# An antibody Fv on the helical face of an ImmA/IrrE peptidase

## The covered surface

The binder covered a mostly helical surface of the ImmA/IrrE family metallo-endopeptidase from Tomitella fengzijianii. One helix presented two arginines beside a run of alanines and leucines, and neighboring helices and loops added tyrosines and glutamates. All structures and binding outcomes here were computational estimates, and none was measured.

Target sequence: MRVRIEVVDPGPGRLGSYSHRRRTIRLRPGMNRRQARSVLAHELAHAHRGDEPTGSGWMDLRAEREADRLAAEYLIEADEVRIAEVAYGPNWPAIAYELEVSDHLLAVWRAERRRKVTCG

Starting Fv: VH: QVQLVQSGAEVKKPGASVKVSCKASGYTFTKSDIVWVRQAPGQGLEWMGDLLPFMDMAFYSENFKGRVTMTRDTSTSTVYMELSSLRSEDTAVYYCARRKRGRGPLDHWGQGTLVTVSS VL: DIQMTQSPSSLSASVGDRVTITCQASQDIYNRLSWYQQKPGKAPKLLIYYAKLLQDGVPSRFSGSGSGQDYTLTISSLQPEDFATYYCLQTYDDVGTFGQGTKLEIK

The predicted pose of the binder on its target:
């Protein structure tokens, strides 16, 4: 699926947005590298899922959580985290800065990895 | 295996522009960033800036702002660096190098492109 | 910009010698430092990253150490193929900064 990316105001209180009807991602101008990378991956996850707002708070929150999970899976490689961990120890903010992802997405990735290990 | 293959040597006159290409292969193009580094004859290495292919965004060192533009073409996995308003002191070998995601090292380098600026 | 001061600028040594090259950053760079080897007419080659991790395929006679602002590359027993120019690089900042280089020559 082809998705257009525009660097324009995505709406109040947002760094990014996705419209499935328009197949368009909007990114707020002036983001730093970590913000831009993380926001774009999150909006691309919505595009991959074909998300539209439902009007249900619960369903929309679930869509946001799933977009985060997919964005984290896309951006963060286990071997890159391992290498950064050797260098910095368990300093997760430093690791997120190094990998150029948000602290939030790294936390999502870590939570998902713990679930896989304990579910086996 | 990771490879970065650059376009050939260029000879330019002062005031002209040059555009160097860097074709990447052996990895997912959008998962790593490309840094441009130059080296004048007999001198050290100088960081020019980088392009983040995932977002088609570039970040330039202050010394090159206003004269350098970095772009990419995802269909050919190629990054371009264009330097305008050339001067004789821009004579250098220009390298592209892959930076693993984030603030990692430059683990693979192109072969270099000699740009000679002379009247 | 973070300044990187590399020393010495040149060094003469014999095969079998132990050599050290240092880099000092103008601020803490949190081990985001890498070392490169460059031979004449060739692109630089990564040796050490994150201050002390050895890149795959690099001989174990190369090692890195240091933290904060002070970092060291060590070659424990110099080989004929090690005569080259060496550079450090910080990548903590968005704009990377190389040291000035150290030319290692045969005595």
């Amino acid at each position: 699926m082809r998705v257009r990316i525009e660097v324009v105001d995505p709406g109040p209180g947002r760094l990014g947005s996705y419209s499935h009807r328009r197949r368009t991602i909007r990114l707020r101008p002036g983001m730093n590298r970590r913000q831009a990378r993380s926001v774009l991956a999150h909006e691309l996850a919505h595009a991959h899922r074909g998300d539209e707002p439902t009007g249900s708070g619960w369903m929309d929150l679930r869509a946001e959580r799933e977009a985060d999970r997919l964005a984290a899976e896309y951006l963060i490689e286990a071997d890159e985290v391992r290498i950064a961990e050797v260098a910095y120890g368990p300093n997760w903010p430093a690791i997120a800065y190094e990998l150029e992802v948000s602290d939030h997405l790294l936390a999502v990735w870590r939570a998902e990895r713990r679930r896989k290990v304990t579910c086996g | 295996q990771v490879q970065l293959v650059q376009s050939g040597a260029e000879v330019k006159k002062p005031g002209a522009s040059v555009k160097v290409s860097c074709k990447a292969s052996g990895y997912t193009f959008t998962k790593s960033d490309i840094v441009w580094v130059r080296q004048a004859p007999g001198q050290g290495l100088e960081w020019m800036g980088d392009l983040l292919p995932f977002m088609d965004m570039a970040f330039y060192s202050e010394n090159f702002k206003g004269r350098v533009t970095m772009t990419r073409d995802t269909s050919t996995s190629t990054v371009y660096m264009e330097l305008s308003s050339l001067r004789s002191e821009d004579t250098a070998v220009y390298y592209c190098a892959r930076r693993k995601r984030g603030r990692g090292p430059l683990d693979h380098w192109g072969q270099g492109t000699l740009v000679t600026v002379s009247s | 910009d973070i300044q990187m001061t590399q020393s010495p600028s040149s060094l003469s040594a014999s095969v079998g010698d132990r050599v050290t090259i240092t880099c000092q950053a103008s601020q803490d760079i949190y081990n985001r430092l890498s070392w490169y080897q460059q031979k004449p007419g060739k692109a630089p080659k990564l040796l050490i990253y994150y201050a002390k991790l050895l890149q795959d395929g690099v001989p174990s006679r190369f090692s890195g150490s240091g933290s904060g602002q002070d970092y060291t590359l060590t070659i424990s027993s110099l080989q004929p193929e090690d005569f080259a120019t060496y550079y450090c690089l910080q990548t903590y900042d968005d704009v990377g900064t190389f040291g000035q280089g150290t030319k290692l020559e045969i005595k």

Numbering is sequential along each chain. Binder residues carry VH or VL, and residues without a prefix belong to the target. Each candidate was built on, and compared with, the best design so far, called the parent.

## The rim and the heavy-chain loops

The first candidate carried VL L53A, in CDR-L2, where the leucine had no stable contact with the target. With this replacement applied, predicted binding was maintained. The alanine made no contact either, which probably explained the indifference, although VH R101 gained a hydrogen bond to the L99 backbone. The parent was kept.

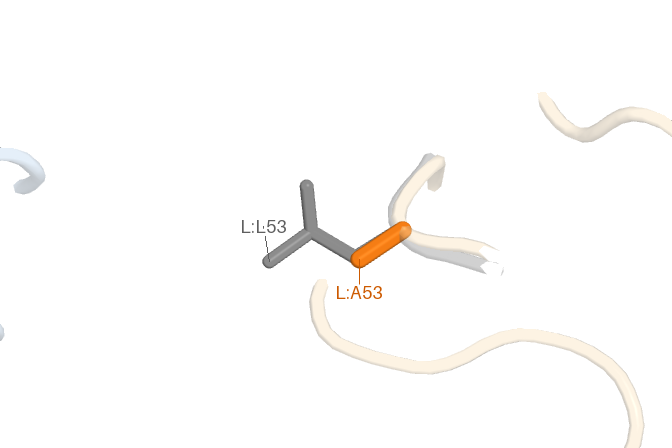
VL L53A, with the old binder laid onto the new pose and no target residue near enough to draw; close-ups show old side chains gray, new ones orange and target residues blue. The close-ups each come from a single predicted structure, whose polar contacts are dashed; the text counts only contacts that most of the models share.

Next came VH K31N/D50E/F54L. VH K31, in CDR-H1, had rested on Y74 and paired with E77. In CDR-H2, VH D50 had formed a salt bridge with R33, and VH F54 had lain against R37, L40, A41, L44 and Y74. Computed against the parent, the outcome was negative for binding, and the set was dropped. No reliable pose emerged. The lost charge, the longer acid or the smaller hydrophobic side chain could each have been responsible.

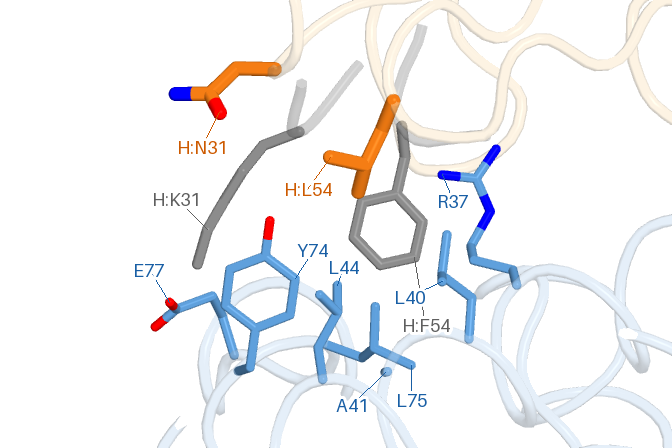
VH F54L and VH K31N with target R37, L40, A41, L44, Y74, L75 and E77.

VH R99E/R103H with VL Y92A changed both CDR3 loops. VH R99 had sat near the like charge of R33. VH R103 had hydrogen-bonded to Y97 and the E98 backbone and formed a salt bridge with E100, while VL Y92 had leaned on Y97 and hydrogen-bonded to it through the backbone. If these replacements were made, binding was predicted to be far poorer, so the parent stayed. The binder could not be placed with confidence. Any relief of repulsion near R33 was presumably outweighed by losses around Y97 and E100.

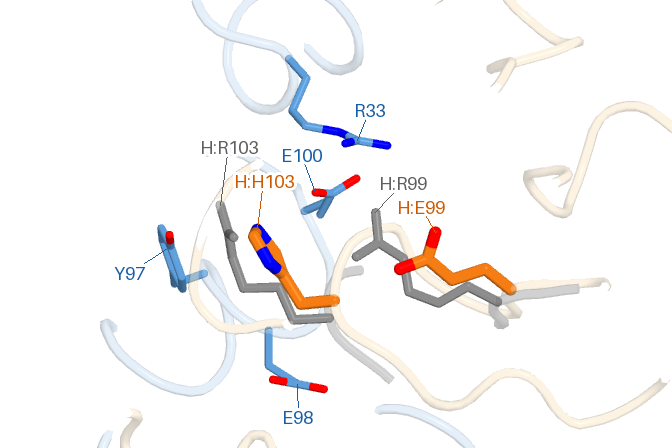
VH R103H and VH R99E with target R33, Y97, E98 and E100.

VH L52I altered a CDR-H2 leucine that had touched R33. With it, the modelled association seemed to improve, and this candidate became the parent. The isoleucine reached both R33 and R37, although VH M57 lost contact with A36. Branching closer to the backbone may have fitted it better against the aliphatic stems of the two arginines.

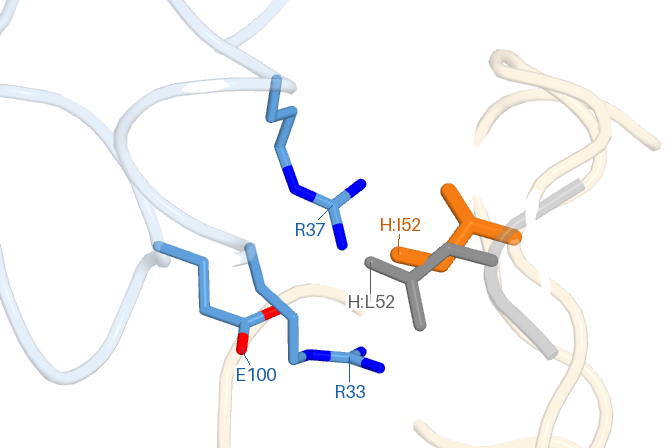
VH L52I with target R33, R37 and E100.

## CDR-H3 and the surrounding loops

VH R103I replaced the arginine that lay along Y97, E98 and E100, with a backbone hydrogen bond to E98 and a salt bridge to E100. For this variant, predicted affinity declined sharply, and it was set aside. No dependable pose was found. Isoleucine has neither the reach nor the charge of arginine, and probably suited this acidic patch poorly.

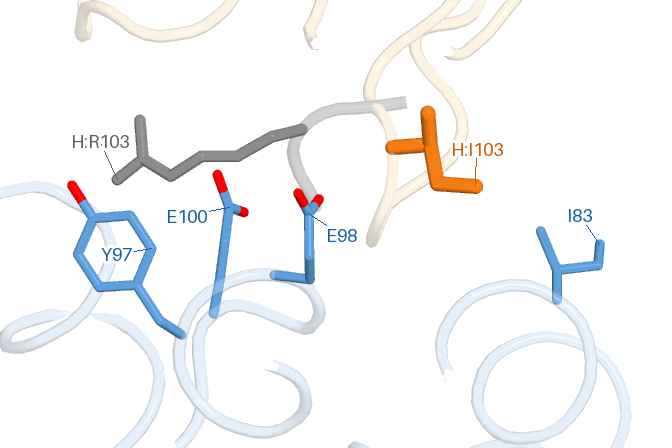
VH R103I with target I83, Y97, E98 and E100.

The following candidate combined VH D33K with VL N31W/Y92F. VH D33, in CDR-H1, had bridged R33 and R37 while lying near E100. VL N31, in CDR-L1, had only grazed Y88, and VL Y92 had rested on Y97. With these installed, the Fv was expected to prove a far inferior binder, and none was retained. Its placement was uncertain. A lysine facing two arginines was the most obvious suspect, but the light-chain replacements could have contributed.

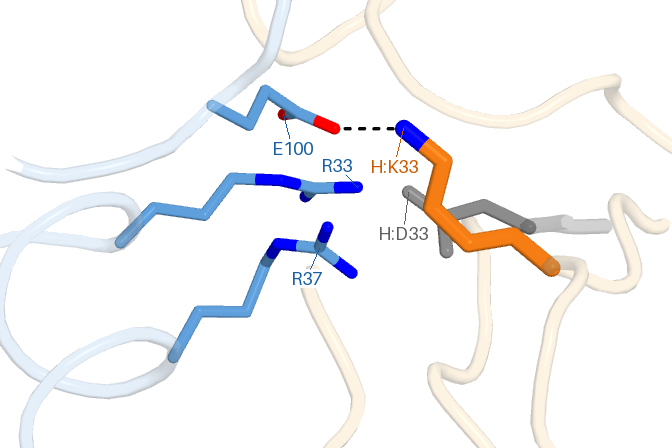
VH D33K with target R33, R37 and E100.

VH R101Q changed a CDR-H3 arginine that had touched R37 and L75 and hydrogen-bonded to the backbones of Y74 and L75. With it applied, predicted binding was reduced, so the parent stood. The glutamine kept only the bond to L75, and VH R103 stopped pressing against E98. In this setting, the shorter side chain apparently gave up contacts without finding others.

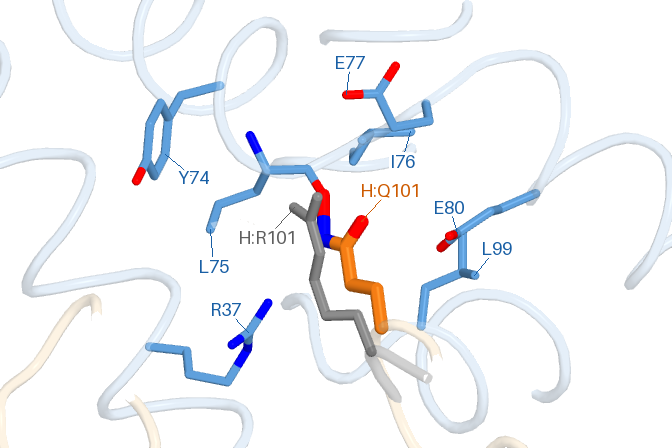
VH R101Q with target R37, Y74, L75, I76, E77, E80 and L99.

VH R103S was then paired with VL N31D/Y92E. The original residues had, respectively, spanned Y97, E98 and E100, brushed Y88 and rested on Y97. The computed comparison with the parent came out negative for binding, and the set was discarded. VH S103 hydrogen-bonded to E98, VL E92 did so to Y97, and VL D31 had no lasting contact. VL R32 moved onto Y97 and lost Y88 and A94. The new polar contacts probably could not make up for the missing salt bridge and aromatic packing.

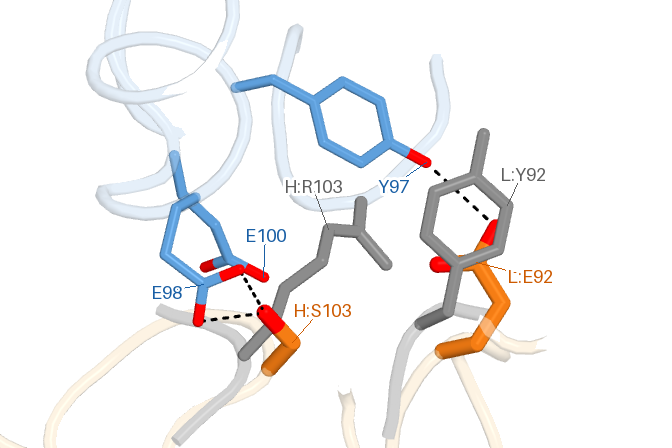
VH R103S and VL Y92E with target Y97, E98 and E100.

Another candidate joined VH I52L/R101Q to VL Y92N. VH I52 had covered R33 and R37, VH R101 had reached R37, Y74 and L75, and VL Y92 had lain on Y97. If these were made, the model suggested, binding was likely to be poorer, and the parent was unchanged. VH L52 touched only R37, VH Q101 lay against E80, and VL N92 kept just the backbone bond to Y97. VL Y30 and VL R32 gained contacts, but VH D33 lost its salt bridge to R37. The result was consistent with the single replacements at VH 52 and VH 101, and left the share of VL Y92N unknown.

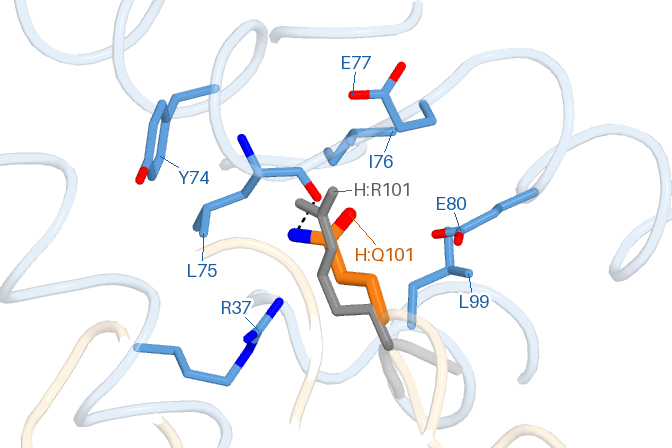
VH R101Q with target R37, Y74, L75, I76, E77, E80 and L99.

VH R101Q/G104S was next combined with VL Y49I. VH R101 held its contacts with R37, Y74 and L75 in the parent, whereas VH G104 only skimmed E98 and the framework residue VL Y49 only skimmed I83. With these replacements, the modelled association seemed to improve, and all three passed into the new parent. VH Q101 hydrogen-bonded to the L75 and E77 backbones and nestled against E80 and L99. VH S104 and VL I49 remained marginal contacts. Elsewhere, VL Y30 gained a backbone bond to Y88, VL R32 met Y97 and VL L53 met V86, while VH K31 lost a bond to Y74.

Since VH R101Q alone had been unfavorable, the gain appeared to depend on one or both of its companions. They may have subtly reseated the loops, but their own contacts did not explain it.

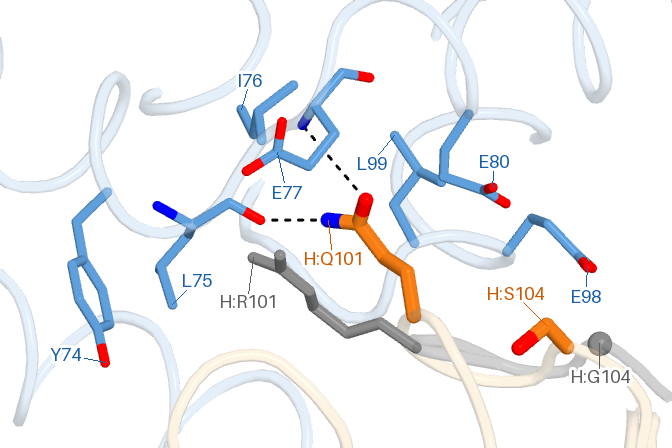
VH R101Q and VH G104S with target Y74, L75, I76, E77, E80, E98 and L99.

VH R103I was tried on this parent, where the arginine still engaged Y97, E98 and E100. The variant's predicted affinity fell steeply, and it was not kept. The isoleucine lay against I83, away from the arginine's partners. VH R99 took up a salt bridge with E100, while VH Q101 left E80 and L99 and touched R37. The loop seemed to have rearranged without recovering what the arginine had provided.

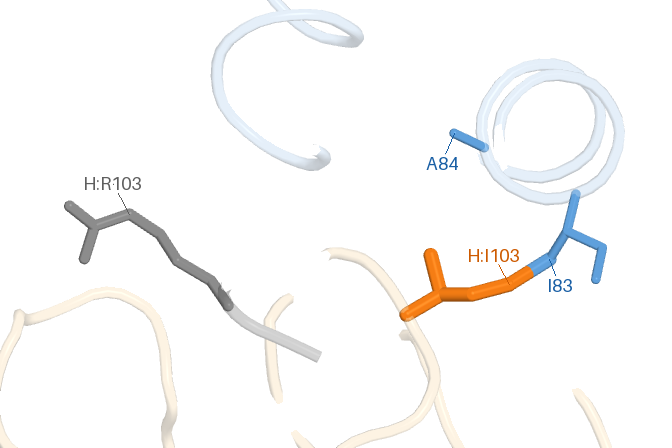
VH R103I, with the old binder laid onto the new pose, and target I83 and A84.

## CDR-H2 and the patches around R37 and Y97

VH M55L changed a CDR-H2 methionine that had lain across A36, R37 and L40. With leucine installed, the Fv was expected to prove a superior binder, and it became the parent. The leucine kept the same partners and VH M57 regained A36, although VH R103 lost a hydrogen bond to the Y97 backbone. The contacts changed little, so a snugger fit by the less flexible side chain was only a plausible explanation.

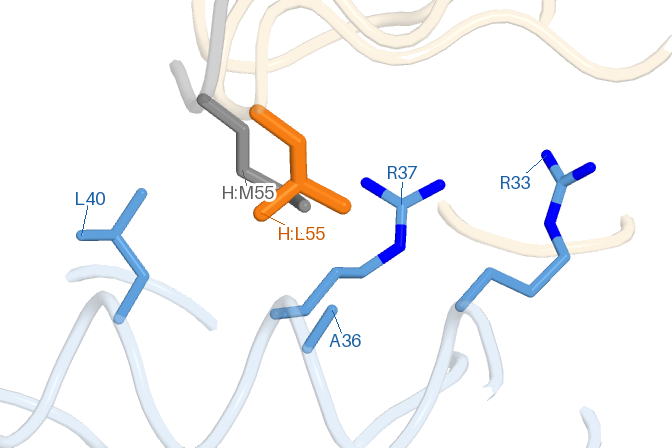
VH M55L with target R33, A36, R37 and L40.

VH L55D then replaced that leucine on A36, R37 and L40. With it applied, predicted binding was greatly reduced, and the leucine stayed. No trustworthy pose was obtained. Despite the nearby arginine, this spot appeared to need a nonpolar side chain, since covering A36 and L40 with a carboxylate would carry a desolvation cost.

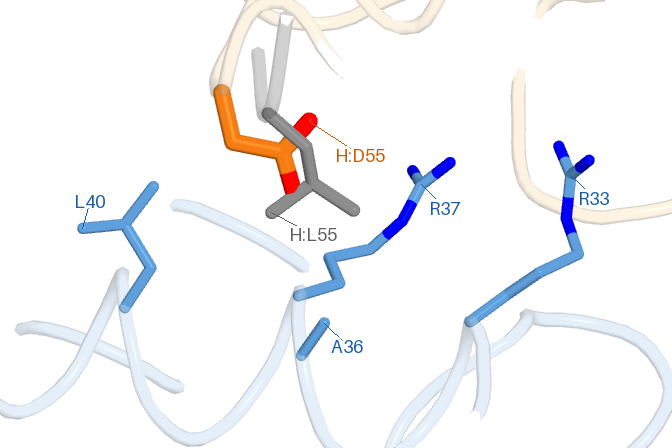
VH L55D with target R33, A36, R37 and L40.

VH I52Y/R103D with VL Y92T involved both patches. VH I52 had contacted R33 and R37, VH R103 had engaged Y97, E98 and E100, and VL Y92 had rested on Y97. Computed against the parent, the outcome was strongly negative for binding, and the set was rejected. The complex had no well-defined pose. An aspartate facing glutamates was probably repelled, and the bulkier VH Y52 or smaller VL T92 may have added to the loss.

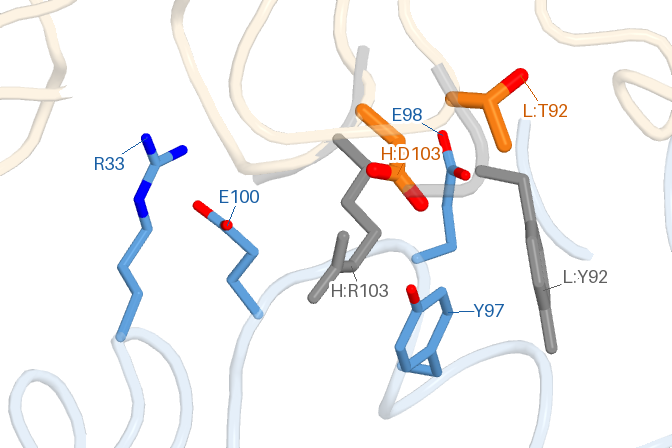
VH R103D and VL Y92T with target R33, Y97, E98 and E100.

## CDR-L2 and the I83 helix

VL Y50F removed the hydroxyl from a tyrosine that had touched I83, A87, Y88 and E98 and hydrogen-bonded to E98. If this replacement was made, binding was predicted to be comparable, so the parent was retained. The phenylalanine kept the packing without the hydrogen bond, and VL R32 no longer pressed against E98. The hydroxyl appeared to be dispensable.

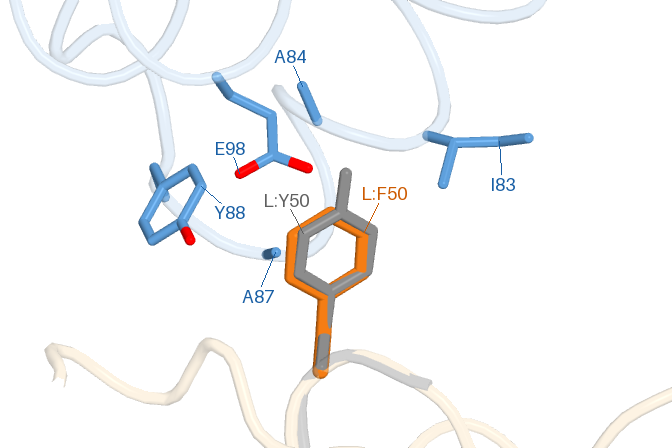
VL Y50F with target I83, A84, A87, Y88 and E98.

## The resulting interface

The best design carried VH L52I/M55L/R101Q/G104S and VL Y49I. It had a confidently modelled interface and was predicted to bind far better than the starting Fv.

Final Fv: VH: QVQLVQSGAEVKKPGASVKVSCKASGYTFTKSDIVWVRQAPGQGLEWMGDLIPFLDMAFYSENFKGRVTMTRDTSTSTVYMELSSLRSEDTAVYYCARRKQGRSPLDHWGQGTLVTVSS VL: DIQMTQSPSSLSASVGDRVTITCQASQDIYNRLSWYQQKPGKAPKLLIIYAKLLQDGVPSRFSGSGSGQDYTLTISSLQPEDFATYYCLQTYDDVGTFGQGTKLEIK

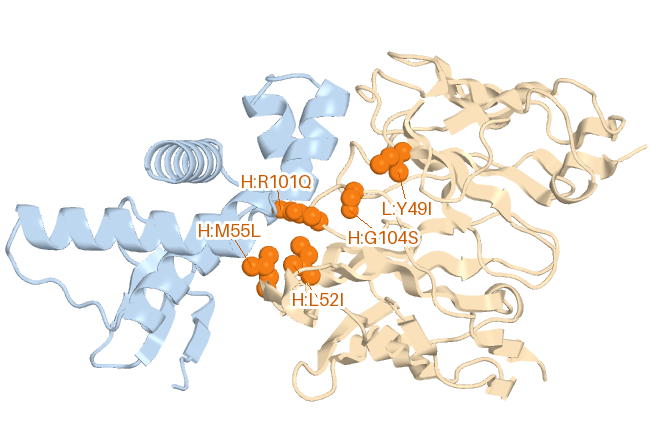
The whole final complex, with the target pale blue, the binder pale orange and side chains that differ from the start as orange spheres.

On the helix from R33 to L44, the predictions favored nonpolar cover, with isoleucine at VH 52 and leucine at VH 55. The aromatic VH F54 and the acids VH D33 and VH D50, which paired with the target's arginines, completed that patch, though none was tested alone.

Across Y97, E98 and E100, the predictions favored arginine at VH 103, as every candidate lacking it fared worse. Candidates that changed VL Y92 also fared worse, but always carried other replacements. VL R32 paired with E98, and either tyrosine or phenylalanine served at VL 50. Glutamine at VH 101 was favored only alongside VH S104 and VL I49.

The predictions argued against an acid at VH 55, against isoleucine at VH 103 and, less directly, against charge reversals at VH 33 or VH 103.